# Shaping a minibinder's interface with a fungal NAD(P)-binding protein

The starting design is a helical minibinder of 94 residues, set against a fungal NAD(P)-binding protein.

Target sequence: MKSNILPFITEKWAGVPQPIARFDGKTVIVTGANTGLGYEAALKFVALGAAKVILGVRSMPKGALACRQIEERTQRKGIVDAWELDMGRYSSIQQFANRAGTELQRIDVAILNAGVASKEFTIGHEGWQSTLQVNVLGTALLALLLLPKLKLSKTSADTSRLVIVTSEAHRWVESTDIPDTKPYGDSILQALNAQPADKATWNGLNQMAKSKLLAMYVARSVAALATQPSGEIDVIVSTVCPGACKSELARDFAIGFAAAAGVRVYGAIFSKSPEEGARVYVSVAALGPECHGGWYKITALTTPGELVTSNEGVKMQDNVWSEIVEELRAKVPEVSRCL

Starting binder: GVQEYADSIDFSDTKALWKLAQKMLKNLKKMVKKAEKDGSKKAKKQAKKYKSLIDFMEAVMFQDFDGISYILYFVLEVAKALFSEEELKEILGI

Backbone model:
């Protein structure tokens, strides 16, 4: 037991290197960017020479504040802008993507960092449980709607990048964690969307982990769309896990005195700062085609969980992707031109 | 016993630890429901203890999915200090 725990302690305190790549002349989109990891990543892109950085934010006042702070800290004005984006609403995602397509000359990097978790079972605006709505369906929709512009932004010198934020938690999901799909017409998404028999025992942590597995499937499916039959890569599509970082999502989960105290103490000892986590986002965005379809964990490309790499996992990915596409085509018909 | 079970846990097997944590949370939530249905003063105090452990586990696990090994190590030590052997057996499903 004691020898088993020591490697985890030393791994926890290993540093994250500062990214050294430049982004001179580049246009970058970061979602969930008014605070935390997304904010620090946007700041780093500005500091590393980006010509334009768009913050996708739910709150325009918080977005405006984030922009002013970035300008003050980098001494660069006119680079960063905040655009309204609600990943829980298909119309908001469409408006954001349409604006990006018409107002930006190019998109070199898109970091899809926005994500949610819910301690309680809640249905979002489009009829899906809120974690699934944002982390899976919203993420897939935004990725698909940005994909044409990302493809058009490729030059002979450089290929555009799409980075989808996932989690280590995806590795712990097993096929037996998926509810019985038979009552739901064999639909995995509908089974995960089902109203719990007892809301008090619904497991939001487990749903979050599952949603991050499905986000891995989304990223791998989009990577395939970004690859020509010849094998040429039109957009480098990757996934990233920054490790344990102090975050707004953890605070939303920390309800009650004991939980709030535990998160604060644990975070002070074992969690990275948002600045340290953002180094991971920027580093993965600078990698070449070797990361395409891959998973970058903290400092290295890493093997994903068994439900991603196994034959069963590939089959589940294909089924889930078909379900996602069916939903998105029905609700957002324009997405068909991105498939 | 509880101590023998705890000594058998392989803290390098993060997948098994995740499953144990999920099992503990499920059992604790059932224990809360049972205690609230009882409604006595003693049962209400017990429910508060169970809820506090649930809230602590969920919050810290959510913050650090990579750290399940030492999160569960500390959770088990705290639980041994707070609960009777009978309660611990119910939480652990043994």
């Amino acid at each position: 037991m004691k020898s088993n725990i020591l490697p985890f302690i030393t791994e926890k305190w290993a540093g994250v290197p500062q990214p050294i790549a430049r982004f001179d002349g580049k246009t970058v989109i970061v979602t969930g960017a008014n605070t935390g990891l997304g904010y620090e990543a946007a700041l780093k892109f500005v500091a590393l020479g980006a010509a334009k950085v768009i913050l996708g934010v739910r709150s325009m006042p918080k977005g405006a504040l984030a922009c002013r702070q970035i300008e003050e800290r980098t001494q660069r004005k006119g680079i960063v802008d905040a655009w309204e984006l609600d990943m829980g609403r298909y119309s908001s995602i469409q408006q954001f993507a349409n604006r990006a397509g018409t107002e930006l000359q190019r998109i070199d990097v898109a970091i899809l960092n926005a994500g949610v978790a819910s301690k309680e079972f809640t249905i979002g605006h489009e009829g899906w449980q809120s974690t699934l709505q944002v982390n899976v369906l919203g993420t897939a929709l935004l990725a698909l709607l940005l994909l044409p512009k990302l493809k058009l932004s490729k030059t002979s010198a450089d290929t555009s990048r799409l980075v989808i934020v996932t989690s280590e938690a995806h590795r712990w999901v097993e096929s037996t964690d998926i509810p019985d799909t038979k009552p739901y017409g064999d639909s995995i998404l509908q089974a995960l969307n089902a109203q719990p028999a007892d809301k008090a025992t619904w497991n939001g942590l487990n749903q979050m982990a599952k949603s991050k597995l499905l986000a891995m499937y989304v990223a791998r499916s989009v990577a395939a769309l970004a690859t020509q039959p010849s094998g040429e890569i039109d957009v480098i599509v990757s996934t990233v896990c920054p490790g344990a970082c102090k975050s707004e999502l953890a605070r939303d989960f920390a309800i009650g005195f004991a939980a709030a105290a535990g998160v604060r103490v644990y975070g002070a000892i074992f969690s990275k700062s948002p600045e340290e986590g953002a180094r991971v986002y920027v580093s993965v965005a600078a990698l070449g085609p070797e990361c395409h379809g891959g998973w970058y964990k903290i400092t290295a490309l890493t093997t994903p969980g068994e439900l991603v790499t196994s034959n069963e996992g590939v089959k589940m990915q294909d089924n889930v992707w078909s379900e996602i596409v069916e939903e998105l085509r029905a609700k957002v018909p324009e997405v068909s031109r991105c498939l | 016993g509880v101590q023998e079970y705890a000594d058998s846990i392989d803290f390098s097997d993060t997948k098994a630890l995740w499953k144990l944590a999920q099992k503990m949370l499920k059992n604790l939530k059932k224990m809360v429901k049972k205690a609230e249905k009882d409604g006595s003063k003693k049962a209400k105090k017990q429910a508060k203890k169970y809820k506090s452990l649930i809230d602590f586990m969920e919050a810290v696990m959510f913050q650090d999915f990579d750290g399940i090994s030492y999160i569960l190590y500390f959770v088990l030590e705290v639980a041994k200090a707070l609960f009777s052997e009978e309660e611990l057996k119910e939480i652990l499903g043994i």

The binder's second helix lies against the target's Trp172 and Leu205. Its third reaches across to target Phe253 and Gly262, then leads through a short loop into the fourth, which meets target Ile5, Phe8, Tyr266 and Phe270. All structures here are computed, and every statement about binding is a prediction from a modelled interface, not a measurement.

Each round is compared with the baseline, the best design so far.

## The third and fourth helices and their connecting loop

Round 1. The binder's Tyr73 rests against target Met1 and Ile5. What does a larger ring, Y73W, do here?

Prediction: The variant is predicted to bind more tightly and becomes the baseline. Trp73 keeps both neighbours and also reaches target Phe270, so it may cover more nonpolar surface.

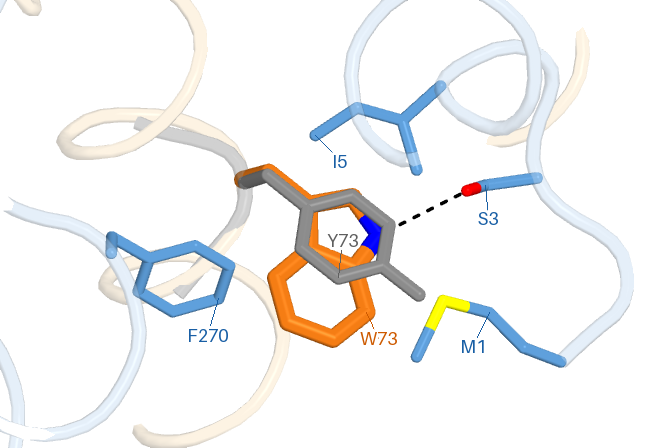
Y73W beside target Met1, Ile5 and Phe270, with the old side chain gray, the new one orange and target residues blue. Here and below, any dashes link polar atoms that lie close in one sampled model; only those that persist from model to model count as bonds in the text.

Round 2. Binder Glu58 forms a salt bridge with target Lys119, while binder Asp64 hydrogen-bonds to target Tyr266, Ser271 and the Cys245 backbone. How do E58P and D64Q fare together?

Prediction: The pair is predicted to bind more weakly, so the baseline stays. Pro58 touches target Phe253 but forms no salt bridge, and Gln64 retains only the hydrogen bond to Tyr266. Either loss could matter, as could proline's tendency to disturb helices.

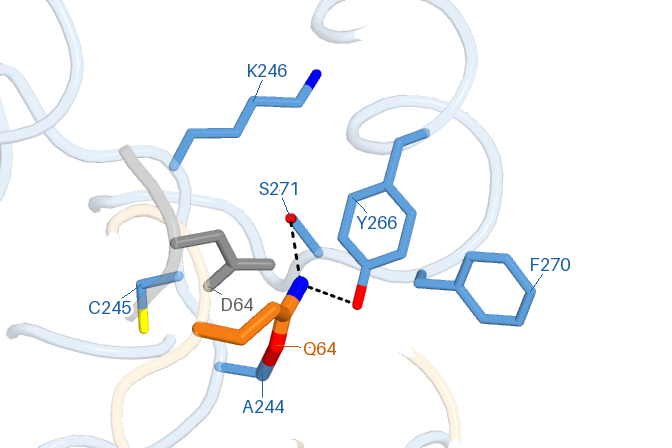
D64Q among target Ala244, Cys245, Tyr266 and Ser271.

Round 3. Binder Phe56 covers target Ala259, Gly262, Val263 and Tyr266, sharing Val263 and Tyr266 with binder Val60. What if F56L and V60L shrink one side chain and enlarge the other?

Prediction: This design is predicted to bind more tightly, and both substitutions carry forward. Leu56 touches target Gly262 and Val263, Leu60 keeps valine's partners, and binder Phe74 now reaches Gly262. Redistributing the bulk may let the helices settle better, though neither leucine can be credited alone.

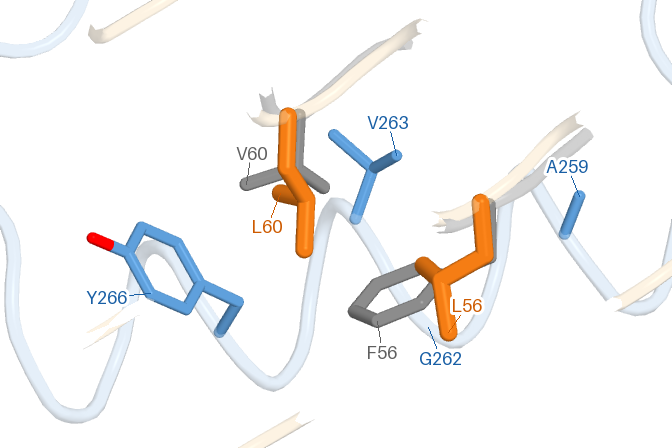
F56L and V60L against target Ala259, Gly262, Val263 and Tyr266.

Round 4. Binder Asp7 only grazes target Met1 and Asn4, and binder Trp73 now lies on target Ile5 and Phe270. What follows from D7A with the reversal W73Y?

Prediction: Predicted binding is about the same, and the baseline holds. Ala7 stays peripheral, while Tyr73 reaches both of tryptophan's partners. Perhaps the larger ring offers little once tyrosine also meets Phe270.

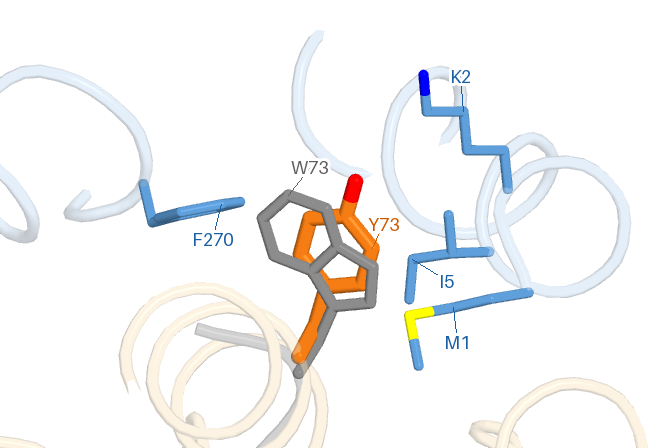
W73Y near target Ile5 and Phe270.

Round 5. In the binder's loop, Phe65 sits among target Ala169, Trp172 and Met208. Suppose F65M accompanies W73Y, again beside Ile5 and Phe270: which way does the design move?

Prediction: It is predicted to bind more tightly, so the baseline takes both substitutions. Met65 keeps the ring's partners and adds target Leu205, while contacts at position 73 are unchanged. Given round 4, methionine is the likelier contributor, perhaps because a flexible chain fits this nonpolar patch better.

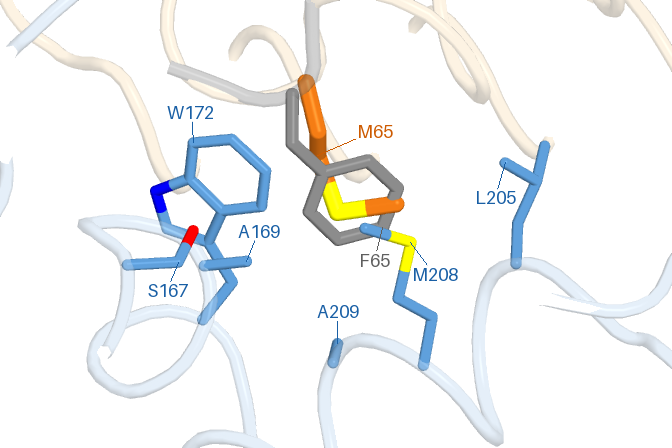
F65M among target Ala169, Trp172, Leu205 and Met208.

## Around the target's Asn203 and Leu205

Round 6. On the second helix, binder Gln22 hydrogen-bonds to target Asn203. What difference does Q22H make?

Prediction: The variant is predicted to bind about as tightly, and Gln22 stays. His22 bonds to target Asn203 and Asn206 and touches Leu205, but binder Trp18 loses some packing nearby. The gains and losses may cancel.

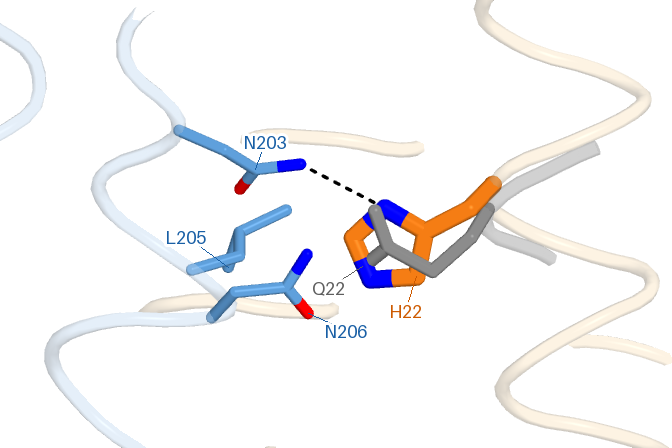
Q22H beside target Asn203, Leu205 and Asn206.

Round 7. Binder Tyr5 has no lasting contact with the target. What happens when Y5F joins Q22M, which replaces the amide bonded to Asn203?

Prediction: Little changes in predicted binding, and neither substitution is kept. Phe5 remains uninvolved, and Met22 exchanges the hydrogen bond for contact with target Leu205. That bond appears replaceable.

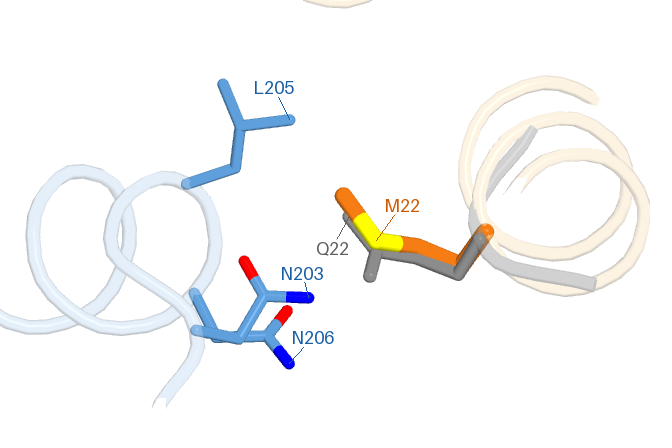
Q22M beside target Asn203, Leu205 and Asn206.

Round 8. Binder Phe62 nestles among target Ala117, Ser118, Lys119, Gly204, Leu205 and Phe253. Its neighbour Gln63 touches target Ala250 and makes a backbone hydrogen bond to Ser247. What should we expect of F62Q with Q63E?

Prediction: This design is predicted to bind far more weakly and is set aside. Gln62 holds only Ala117, bonding to its backbone, and Glu63 keeps the Ser247 bond but leaves Ala250. Losing the ring's broad contact is a plausible cause, although the new charge may contribute.

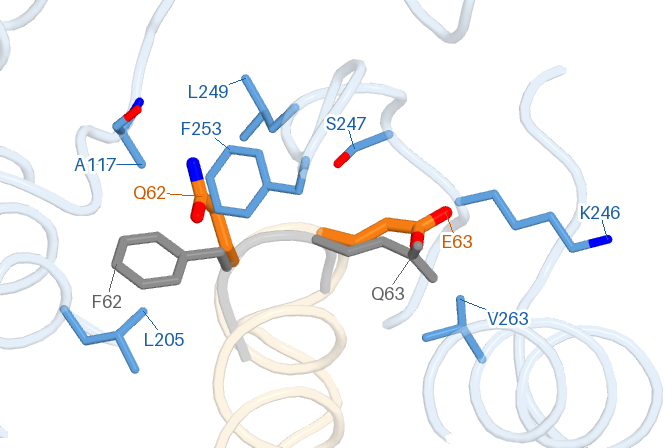
F62Q and Q63E with target Ala117, Leu205, Ser247 and Phe253.

Round 9. Binder Met65 contacts target Ala169, Trp172, Leu205 and Met208, while binder Phe74 spans target Gly262, Val265, Tyr266 and Phe270. Where do M65D and F74V lead?

Prediction: Much weaker binding is predicted, leaving the baseline in place. Asp65 bonds to target Ser167 but retains only Met208 of its former partners, and Val74 falls short of Gly262 and Val265. Both give up nonpolar contact, and burying aspartate's charge probably adds a cost.

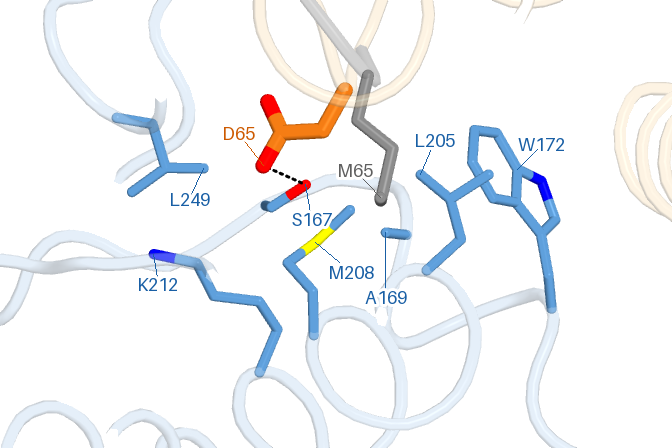
M65D among target Ser167, Ala169, Trp172, Leu205 and Met208.

## The surface around the target's Ala250

Round 10. Binder Ala59 lies just within reach of target Ala250, Phe253, Ile255 and Val263. How does the bulkier A59V compare?

Prediction: The two designs are predicted to bind similarly, so alanine remains. Val59 makes fuller contact with Phe253, Ile255 and Val263. The contacts do not explain why this brings no gain.

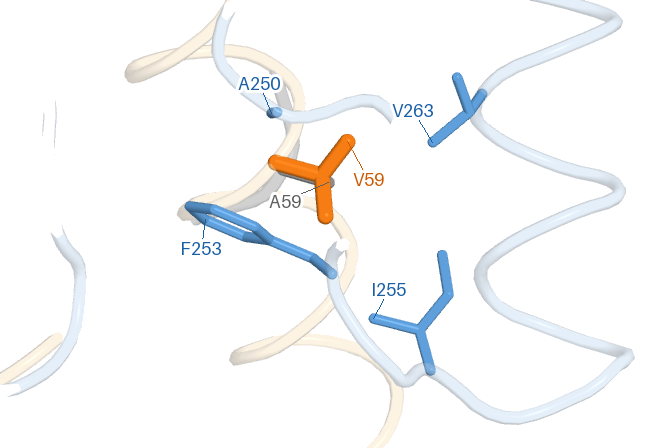
A59V facing target Ala250, Phe253, Ile255 and Val263.

Round 11. Binder Gln63 sits by target Ser247 and Ala250. Elsewhere, binder Trp18 stretches over target Trp172, Leu205, Asn206 and Ala209. What comes of pairing W18V with Q63E?

Prediction: The pair is predicted to bind far more weakly and is dropped. Val18 reaches only Trp172, while Glu63 stays against Ser247 and again loses Ala250. Removing the broad indole ring is probably costly, but Q63E also appears in round 8 and could contribute to both results.

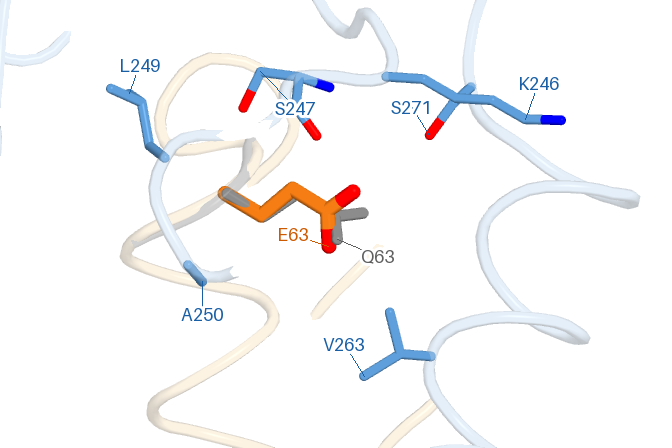
Q63E near target Lys246, Ser247 and Ala250.

## The patches at the target's Trp172 and Tyr266

Round 12. Binder Thr14 hydrogen-bonds to target Glu168 and Trp172, and binder Ile68 leans on that same tryptophan. What do two aromatic substitutions, T14F and I68Y, bring?

Prediction: Binding is expected to be much weaker, and the baseline is unchanged. Phe14 touches Trp172 without threonine's hydrogen bonds, and Tyr68 leaves it, merely brushing target Leu205. The space may be too tight for these rings.

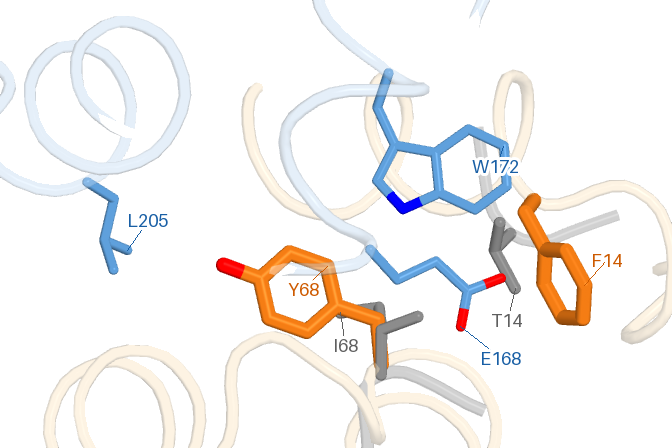
T14F and I68Y around target Glu168, Trp172 and Leu205.

Round 13. Binder Tyr70 contacts target Phe8, Ala244, Tyr266 and Phe270, and bonds to the Phe8 backbone. What happens if Y70A is combined with Q22M, again replacing the partner of target Asn203?

Prediction: The variant is predicted to bind about as tightly as the baseline, which stays. Ala70 still meets Phe8, Tyr266 and Phe270, Met22 touches target Leu205, and binder Tyr73 gains a bond to the target's Ile5 backbone. These contacts may make up for the missing ring.

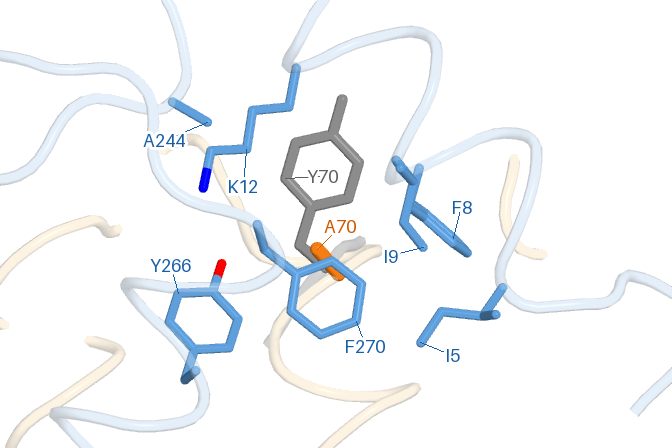
Y70A among target Phe8, Ala244, Tyr266 and Phe270.

Round 14. The backbone of binder Gly67 hydrogen-bonds to target Tyr266, which binder Ile71 also touches. How does the interface respond to G67V and I71F?

Prediction: With these substitutions the design is predicted to bind far more weakly, so neither is retained. Val67 meets target Gly243 and Ala244, the bond to Tyr266 passes to the Phe71 backbone, and binder Thr14, Met65 and Tyr70 lose contacts. Such scattered losses suggest that the added bulk shifts the binder.

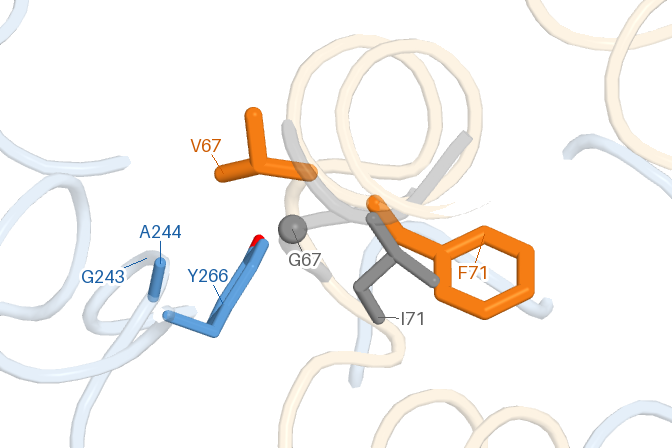
G67V and I71F beside target Gly243, Ala244 and Tyr266.

Round 15. Binder Gln22 bonds to target Asn203, and binder Ile68 rests on target Trp172. What if both become acidic, through Q22D and I68E?

Prediction: Far weaker binding is predicted, and the baseline stands. Asp22 preserves the Asn203 bond, but Glu68 loses Trp172 and sits near the target's negatively charged Glu168. Repulsion and lost packing there are likely causes, though an effect of Asp22 cannot be excluded.

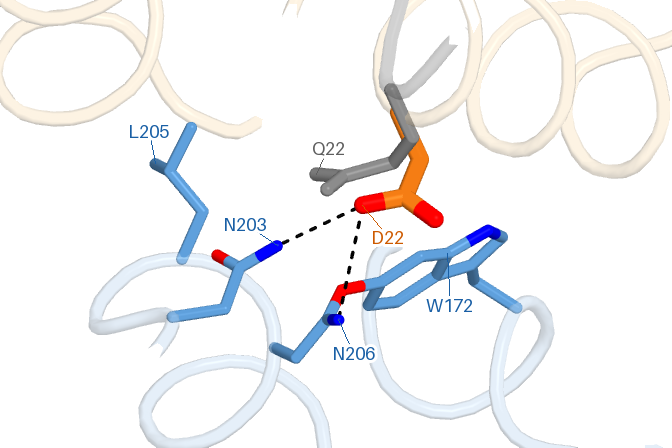
Q22D with target Trp172, Asn203, Leu205 and Asn206.

## The whole interface

The best design comes from round 5 and is predicted to bind far more tightly than the start, with a confidently modelled interface. It carries F56L, V60L and F65M, with position 73 back at tyrosine.

Final binder: GVQEYADSIDFSDTKALWKLAQKMLKNLKKMVKKAEKDGSKKAKKQAKKYKSLIDLMEALMFQDMDGISYILYFVLEVAKALFSEEELKEILGI

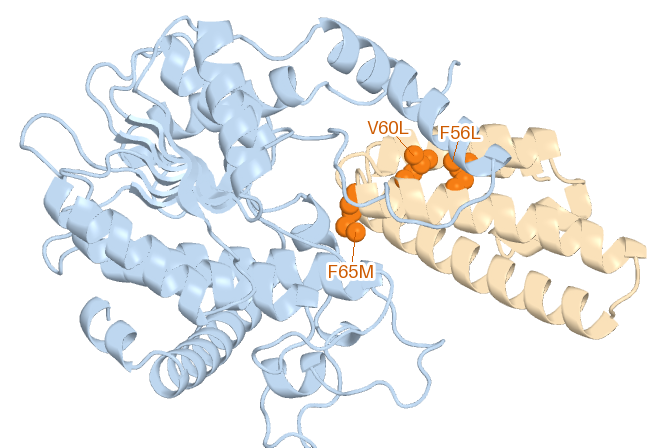
The final complex, with the target pale blue, the binder pale orange and the side chains from F56L, V60L and F65M as orange spheres.

What does this target want from a binder? The predictions favor well-fitted nonpolar side chains: leucines at binder positions 56 and 60 against target Val263, and flexible methionine at 65 between target Trp172, Leu205 and Met208. They also favor keeping the binder's broad aromatics Trp18, Phe62 and Phe74, and its polar Thr14, Glu58, Gln63 and Asp64, although that evidence comes from paired substitutions. Binder positions 22, 59, 70 and 73 allow some variety.

The predictions argue against crowding binder positions 14, 67, 68 and 71, and against placing acidic side chains at 65 or 68, where the target offers nonpolar surface and a nearby negative charge of its own.